Tuning a nanobody against a DUF732 protein from Ornithinimicrobium

A lone tyrosine stands out at this mostly helical site, among arginines, glutamates and a stretch of nonpolar side chains. It belongs to the target, a DUF732 domain-containing protein from Ornithinimicrobium, of which this sequence may be just one domain. The binder is a 118-residue nanobody. All structures and outcomes here are a model's predictions, with no experimental check behind them.

Target: MNQAAVDQVAESSAAPLPADDAAVTTVAGSPEERYLASVRRMAAAEGKPDEQLLFIGNDVCTKLDEGTTIGELALRAQTVEGTDEQELAASQIVVAIYTLCPEQLPALAEFTEEQAAEQTN

Starting nanobody: QVQLVQSGGGLVQAGGSLRLSCAASVRNSYIYIMGWYRQAPGKQRELVADINPDGDTNYADSGKGRFTISRDNAKNTVYLQMNRLKPEDTAVYYCHAIYFSGRIRSAWGQGTQVTVSS

Computed backbone of the complex, before any changes:
Amino acid sequence: MNQAAVDQVAESSAAPLPADDAAVTTVAGSPEERYLASVRRMAAAEGKPDEQLLFIGNDVCTKLDEGTTIGELALRAQTVEGTDEQELAASQIVVAIYTLCPEQLPALAEFTEEQAAEQTN
Amino acid sequence: QVQLVQSGGGLVQAGGSLRLSCAASVRNSYIYIMGWYRQAPGKQRELVADINPDGDTNYADSGKGRFTISRDNAKNTVYLQMNRLKPEDTAVYYCHAIYFSGRIRSAWGQGTQVTVSS
Repeated sequence: MNQAAVDQVAESSAAPLPADDAAVTTVAGSPEERYLASVRRMAAAEGKPDEQLLFIGNDVCTKLDEGTTIGELALRAQTVEGTDEQELAASQIVVAIYTLCPEQLPALAEFTEEQAAEQTN
Repeated sequence: QVQLVQSGGGLVQAGGSLRLSCAASVRNSYIYIMGWYRQAPGKQRELVADINPDGDTNYADSGKGRFTISRDNAKNTVYLQMNRLKPEDTAVYYCHAIYFSGRIRSAWGQGTQVTVSS
């Protein structure tokens, strides 16, 4: 059993909970801080500096704004060498959308509809 | 891959409450986002709420202030507490997950009918 992962989850559960939004000013961290915290759950994020991880997250948002699809970004993530590195690259796409560029959530929803249709066939 | 099993739902009078549950069967997968969508007859499927492993949430305006999403990371289960239900909340509610298993993947639950009578 991985104690580090368990300890990490326990520490995370002490952060402000989204379901109790009555305090409106207690949202944990800036978008960038939330992005980094989430991405660093991936093993391949170990040892990478914050600015490197953030650059990639911001680049995801820029590319989506310019018309690149999530499917195109996901395919690029699959070309990365190493399973852990592929997981990090994929994570940076989804996490960047959820934290850094939530206006792209409709595009994420559209992507997930395509994925669900493929799974039923 | 990830399978999502929903429970809860049913018929309730306006002003009432329901709690939906969705358990993910997980093997060698990391779940980025779980949540609910709903689809009323003749309408497009729409987001209701979602949540990530860190507890960050995203709520659609239609249920904001009345619906609360929460998760139990140990069980890979999410819950949608729906209070002060209105007839316009009547829909089939679908659990949804976005996860990694070799690539970015998604899964849908089987759907559960929520009917709110006036």

Numbering is sequential along each chain, not an antibody scheme. At the start, the nanobody's CDR2 gathers around target Tyr98, with its Asp54 forming a salt bridge to target Arg41. In CDR1, Tyr30 rests on target Arg41 and Met42, and Tyr32 hydrogen bonds to target Ser91. CDR3 covers the target from Gln86 to Thr112 and nearby residues. Every mutation is in the nanobody, made on the current lead and compared with it.

Design 1. Asp50Ser with Asp56Asn ranks worse than the starting nanobody. Asp50 packs against target Tyr98 and hydrogen bonds to it, whereas the shorter Ser50 makes no lasting contact. Asn56 keeps target Arg34 and adds Val27, but loses its backbone hydrogen bond to Tyr98 as the pose shifts. Both mutations loosen the hold on that tyrosine, a plausible reason for the drop.

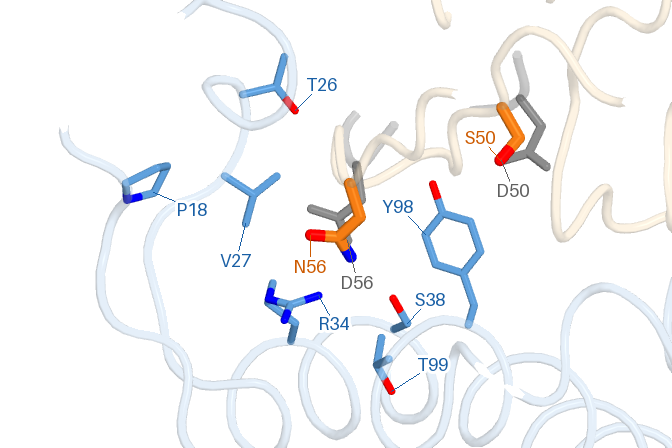
Asp50Ser and Asp56Asn near target Tyr98 and Arg34, with old side chains in gray, new ones in orange and target residues in blue. Dashes in these pictures mark polar contacts in a single prediction; only those that persist from model to model count as bonds in the text.

Design 2. Ile98Tyr plus Arg105Leu, both in CDR3, is predicted to diminish binding. The new tyrosine covers the same target residues as the isoleucine, Leu108 and Thr112, and Leu105 settles on target Gln119, which the arginine only grazed. The pose moves, though, and nanobody Tyr32 loses its hydrogen bond to the side chain of target Ser91. That may outweigh the added packing.

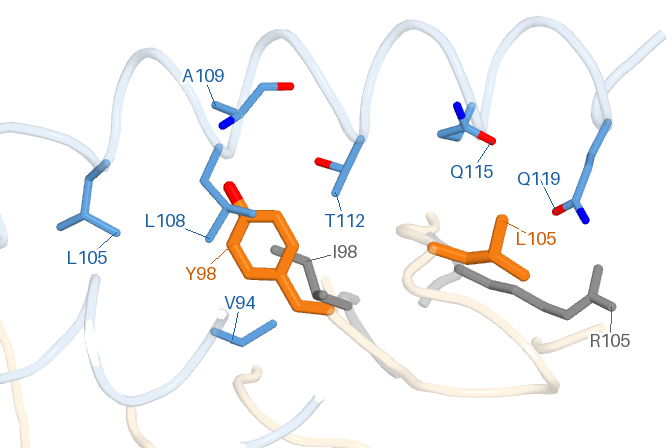
Ile98Tyr and Arg105Leu beside target Leu108, Thr112 and Gln119.

Design 3. With Tyr32Arg and Gly55Leu, the nanobody is far less likely to bind, by the model. No reliable pose emerges, so there are no new contacts to inspect. Tyr32 normally packs on target Ser91 and Val94, where a flexible, charged arginine seems a poor substitute. Gly55 has no stable contact, but replacing a glycine can strain a loop, so either mutation could be responsible.

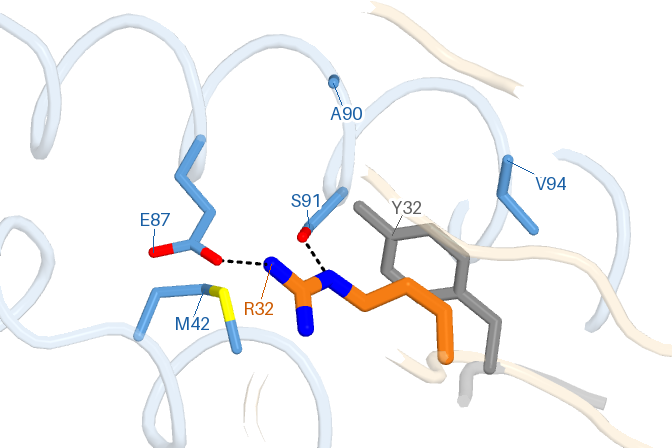
Tyr32Arg with target Ala90, Ser91 and Val94.

Design 4. Gly102Asp and Ile104Tyr make the modelled interface deteriorate sharply. Position 102 hardly meets the target either way. Ile104 sits on a nonpolar patch of target Ala90, Val94 and Phe111. Tyrosine keeps these, reaches Ala74 and hydrogen bonds to the Ala90 backbone. But the pose shifts, costing the hydrogen bonds from nanobody Tyr32 to the target's Ser91 side chain and from nanobody Asp56 to target Tyr98. The ring may be too bulky to fit without moving everything else.

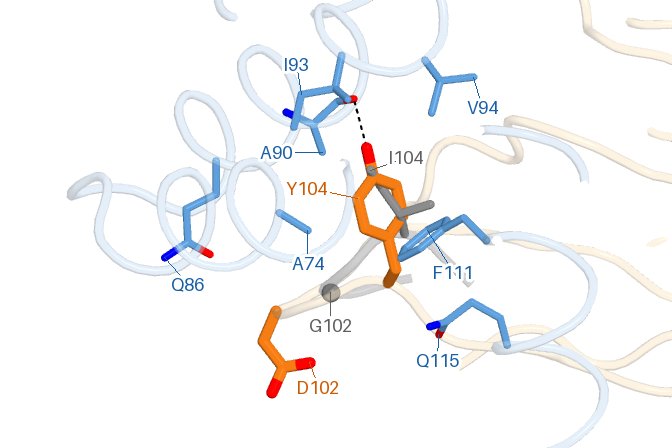
Gly102Asp and Ile104Tyr near target Gln86, Ala90, Val94 and Phe111.

Design 5. Tyr30Phe with Gly102Asp ranks about level with the current lead, which stays. Phe30 lies on target Arg41 and Met42 just as tyrosine does, suggesting that the ring matters more than its hydroxyl. Asp102 stays clear of the target. Its apparent harmlessness here points toward Ile104Tyr as the main problem in design 4.

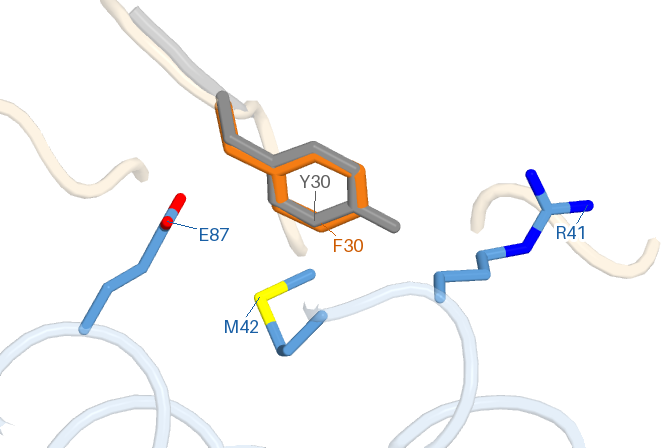
Tyr30Phe against target Arg41 and Met42.

Design 6. Tyr59Trp and Ile104Val leave predicted binding essentially unchanged, and neither is kept. Position 59 is away from the target with either ring. Val104 retains only target Val94, giving up Ala90, Phe111 and a backbone hydrogen bond to Gln115 in a shifted pose. The contacts don't explain why this costs so little, but a smaller branched side chain seems tolerable.

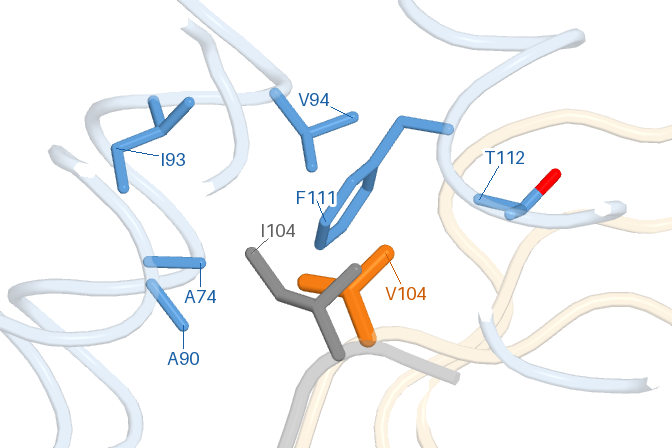
Ile104Val beside target Ala90, Val94 and Phe111.

Design 7. Combining Tyr30Trp with Ile104Tyr ranks worse. Trp30 keeps the packing on target Arg41 and Met42, while Tyr104 again extends to target Ala74 and bonds to the Ala90 backbone. The same distant hydrogen bonds vanish as in design 4, along with the salt bridge from nanobody Asp54 to target Arg41. The repeat supports the idea that a ring at 104 displaces the nanobody.

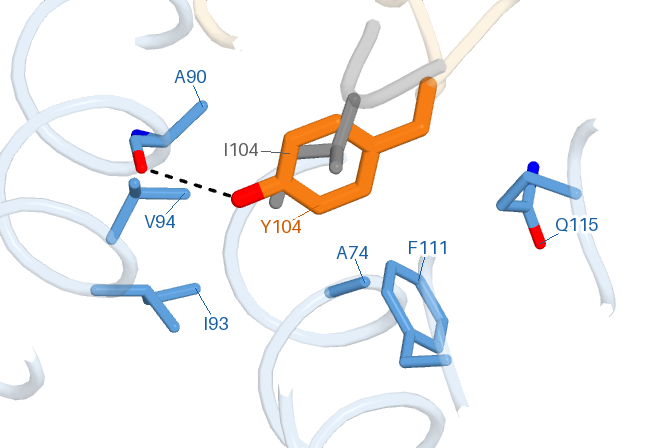
Ile104Tyr among target Ala74, Ala90, Val94 and Phe111.

Design 8. Phe100Tyr together with Ser106Ala is predicted to boost binding, and this becomes the current lead. Tyr100 stays on target Glu87 and Ala90 but leaves Gln86. Ala106 still packs on target Thr112, without serine's hydrogen bonds to the target backbone. The pose shifts, and no new contact accounts for the gain. A hydroxyl might suit the polar surroundings of Glu87, though this pair cannot show which mutation helps.

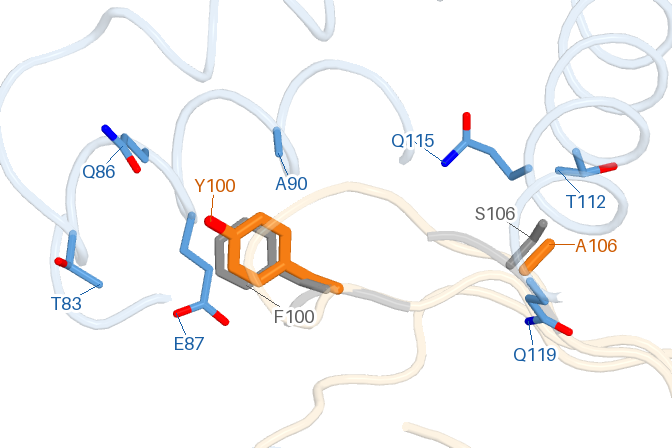
Phe100Tyr and Ser106Ala near target Glu87, Ala90 and Thr112.

Design 9. On adding Asp54Asn and Gly102Thr, the modelled interface improves, and both join the current lead. Asn54 trades the salt bridge with target Arg41 for hydrogen bonds to Arg41, Ser38 and the backbone of Ala37, on which it also packs. An amide can donate as well as accept hydrogen bonds, which probably suits this spot. In the adjusted pose, nanobody Asn52 bonds to target Ser38 and nanobody Pro53 meets Arg41. Thr102 makes no stable contact, so Asn54 is the likelier contributor, though it is not tested alone.

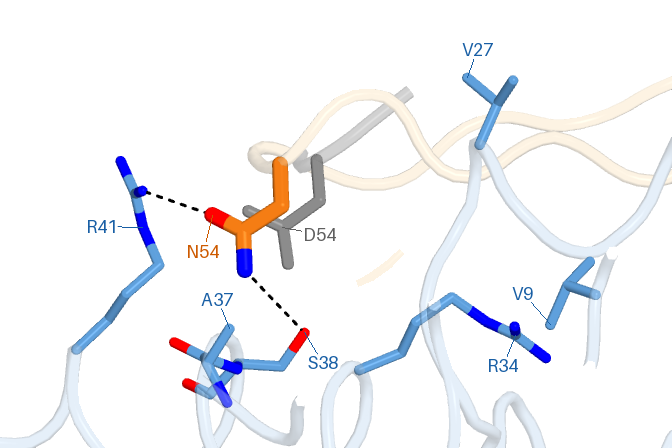
Asp54Asn beside target Ala37, Ser38 and Arg41.

Design 10. Asp56Glu with Arg105Val is less likely to bind, by the model. The longer Glu56 keeps the backbone hydrogen bond to target Tyr98, adds packing on Val27 and Tyr98, and forms a salt bridge with Arg34. Val105 loses only a glancing touch on target Thr112. As the pose moves, however, nanobody Tyr32 loses its hydrogen bonds to target Ser91 and nanobody Tyr30 leaves Met42. The CDR2 gains seem to come at CDR1's expense.

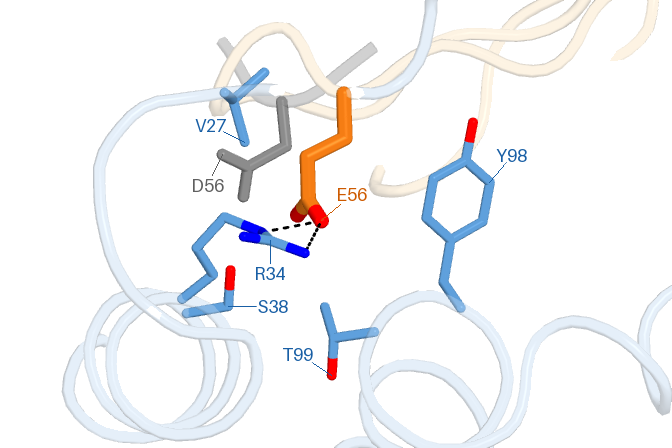
Asp56Glu near target Val27, Arg34 and Tyr98.

Design 11. Tyr30Glu and Tyr32Val rank far worse. Glu30 leaves target Arg41 and, though still on Met42, ends up close to the like charge of Glu87. Val32 touches target Val94 but has no hydroxyl for Ser91. The shifted pose also breaks the hydrogen bonds from nanobody Asn54 to target Ser38 and Arg41, so removing both rings appears to unsettle CDR2 as well.

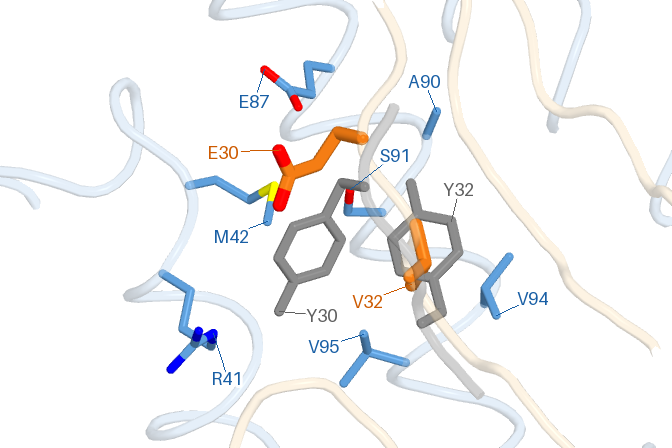
Tyr30Glu and Tyr32Val with target Arg41, Met42, Glu87, Ser91 and Val94.

Design 12. Tyr30Arg plus Ile51Val is predicted to diminish binding greatly. Arg30 keeps target Met42 and forms a salt bridge with Glu87, and Val51 gains a backbone hydrogen bond to target Tyr98. Yet position 30 no longer lies on target Arg41, and the shift strips away CDR2 contacts with target Ala37, Ser38 and Arg41. With both charges faring badly at 30, each alongside another mutation, a neutral ring looks the better match.

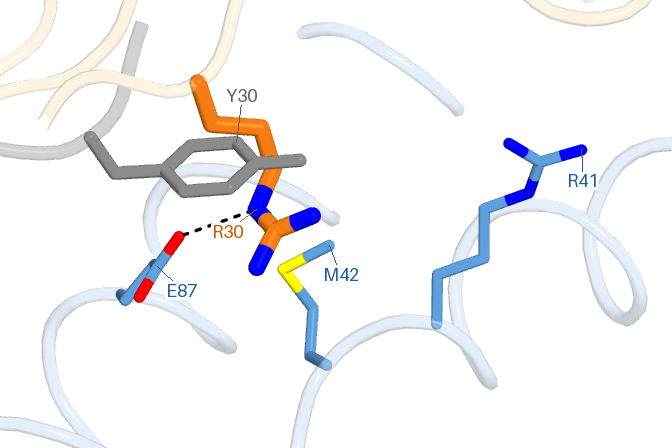
Tyr30Arg near target Arg41, Met42 and Glu87.

Design 13. With Tyr100Phe and Ile104Lys, the modelled interface deteriorates severely. The nanobody adopts a different pose, in which Lys104 abandons target Ala90, Val94 and Phe111 and only brushes Gln119. Phe100 leaves target Glu87 and takes over the vacated patch, reaching Ile70, Ala74 and Ile93 too. The cost of burying a charge probably drives lysine out.

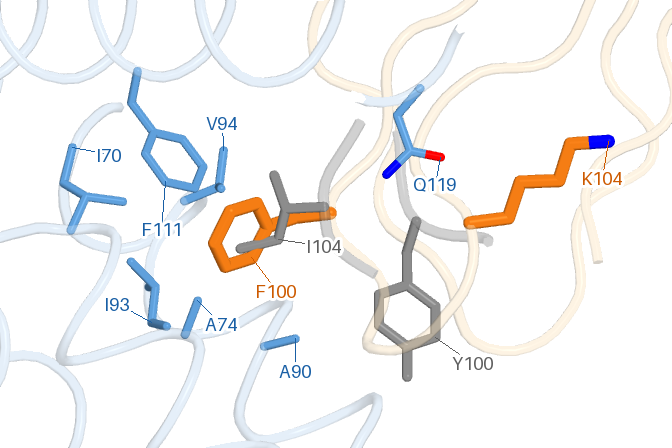
Tyr100Phe and Ile104Lys with target Ala90, Val94, Phe111 and Gln119.

Design 14. Thr57Ser with Tyr100Met ranks far below the current lead. Met100 touches target Glu87 and Ala90 as tyrosine does, and position 57 remains marginal. Nanobody Asp56 even gains a salt bridge with target Arg34. The contacts offer no explanation, although a flexible methionine may support CDR3 less well than a rigid ring.

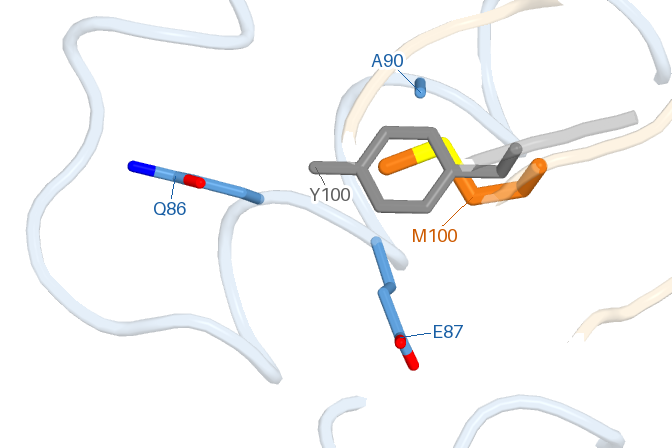
Tyr100Met beside target Gln86, Glu87 and Ala90.

Design 15. Tyr100Glu and Ile104Tyr make binding much less likely, by the model, which finds no dependable pose. In the current lead, these positions cover target Glu87, Ala90, Val94 and Phe111. A glutamate at 100 would be expected to repel Glu87, and tyrosine at 104 has already accompanied poorer results, so both may contribute.

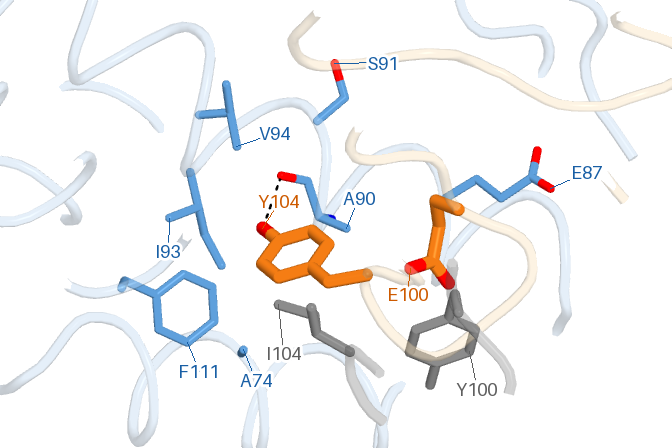
Tyr100Glu and Ile104Tyr near target Glu87, Ala90, Val94 and Phe111.

Design 16. Asp56Tyr with Ile104Leu brings a large fall in predicted binding. Tyr56 stays on target Arg34 but loses the backbone hydrogen bond to Tyr98. Leu104 keeps target Val94 and Phe111 while swapping Ala90 for Ala74. Nanobody Tyr32 again loses its bond to the target's Ser91 side chain. Leucine is as large as isoleucine, so branching near the backbone may matter at 104, though Tyr56 could equally explain the result.

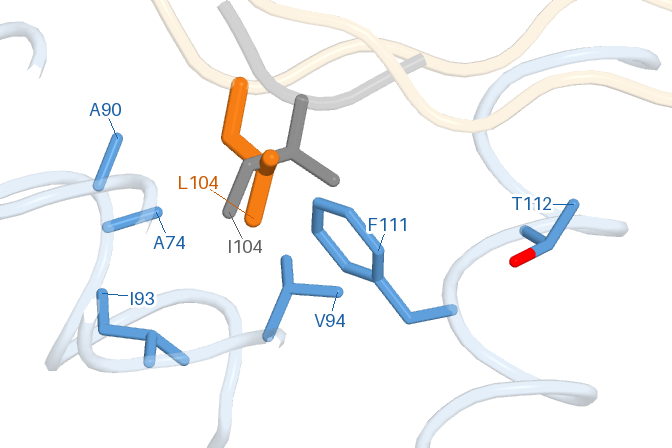
Ile104Leu among target Ala74, Ala90, Val94 and Phe111.

Design 17. Asp50Ala and Asn58Ser cause the modelled interface to deteriorate markedly. Both original residues pack on target Tyr98, and Asp50 also hydrogen bonds to it. Their smaller replacements scarcely reach it, and in the shifted pose nanobody Pro53 loses target Arg41. As in design 1, trimming the side chains around the target's tyrosine seems costly.

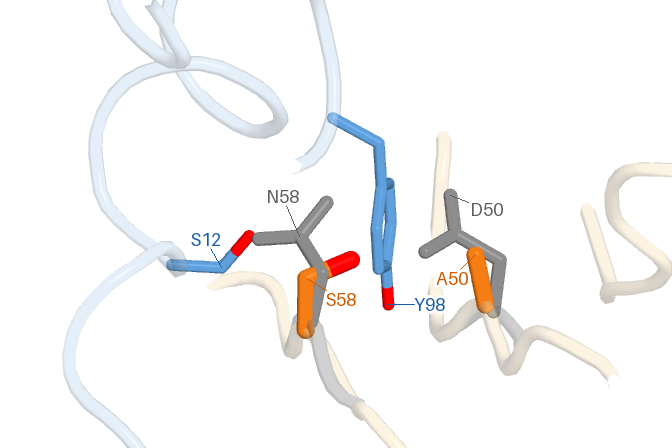
Asp50Ala and Asn58Ser near target Tyr98, with the old binder laid onto the new pose.

Design 18. His96Tyr plus Ile98Asn ranks worse. Position 96 only skims target Thr112 before and after. Nanobody Ile98 packs on target Leu108, but the polar Asn98 makes only faint contact, probably a poor match for a leucine. The pose also moves, parting nanobody Asn52 from its bond to target Ser38 and nanobody Asn54 from target Ala37.

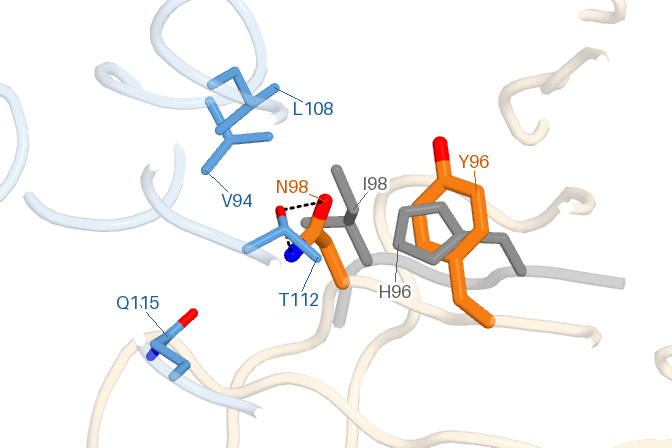
His96Tyr and Ile98Asn beside target Leu108 and Thr112.

Design 19. Tyr30Phe with Tyr100Phe is predicted to diminish binding. Phe30 keeps target Arg41 and Met42, while Phe100 keeps target Glu87 and Ala90 and regains Gln86 in a shifted pose. Since Phe30 appears harmless in design 5, the hydroxyl at 100 is the likelier loss. That fits design 8, although no hydrogen bond to the target explains it.

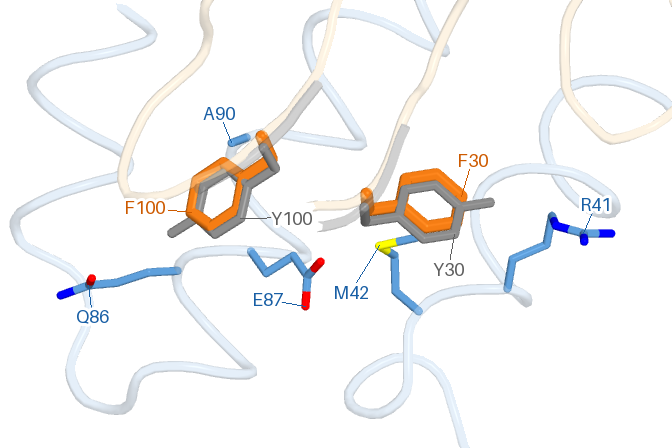
Tyr30Phe and Tyr100Phe with target Arg41, Met42, Glu87 and Ala90.

The best overall is design 9, carrying Asp54Asn, Phe100Tyr, Gly102Thr and Ser106Ala. It ranks far better than the starting nanobody, and the model is confident in its interface.

Final nanobody: QVQLVQSGGGLVQAGGSLRLSCAASVRNSYIYIMGWYRQAPGKQRELVADINPNGDTNYADSGKGRFTISRDNAKNTVYLQMNRLKPEDTAVYYCHAIYYSTRIRAAWGQGTQVTVSS

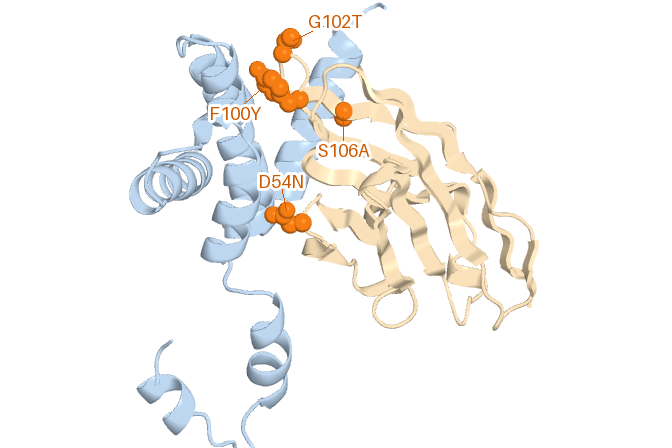
The whole final complex, with the target in pale blue, the binder in pale orange and side chains that differ from the start as orange spheres.

So what does this target want? The predictions favor a CDR2 that surrounds target Tyr98 with Asp50, Asn52, Asp56 and Asn58, and an amide at 54 for target Ala37, Ser38 and Arg41. In CDR1, they favor an aromatic ring at 30 over target Arg41 and Met42, and tyrosine at 32 to bond with target Ser91. In CDR3, they favor tyrosine at 100 against target Glu87 and Ala90, isoleucine at 98 on target Leu108, and isoleucine or perhaps valine at 104 on the patch around target Val94. Alanine appears sufficient at 106.

The mutations come in pairs, so single-position preferences remain inferences. Still, the predictions argue against charges at 30, 32, 100 and 104, against tyrosine or leucine at 104, and against shrinking the side chains around target Tyr98. They also give little reward for a new salt bridge or extra packing that costs the existing hydrogen bonds to target Ser38, Ser91 or Tyr98.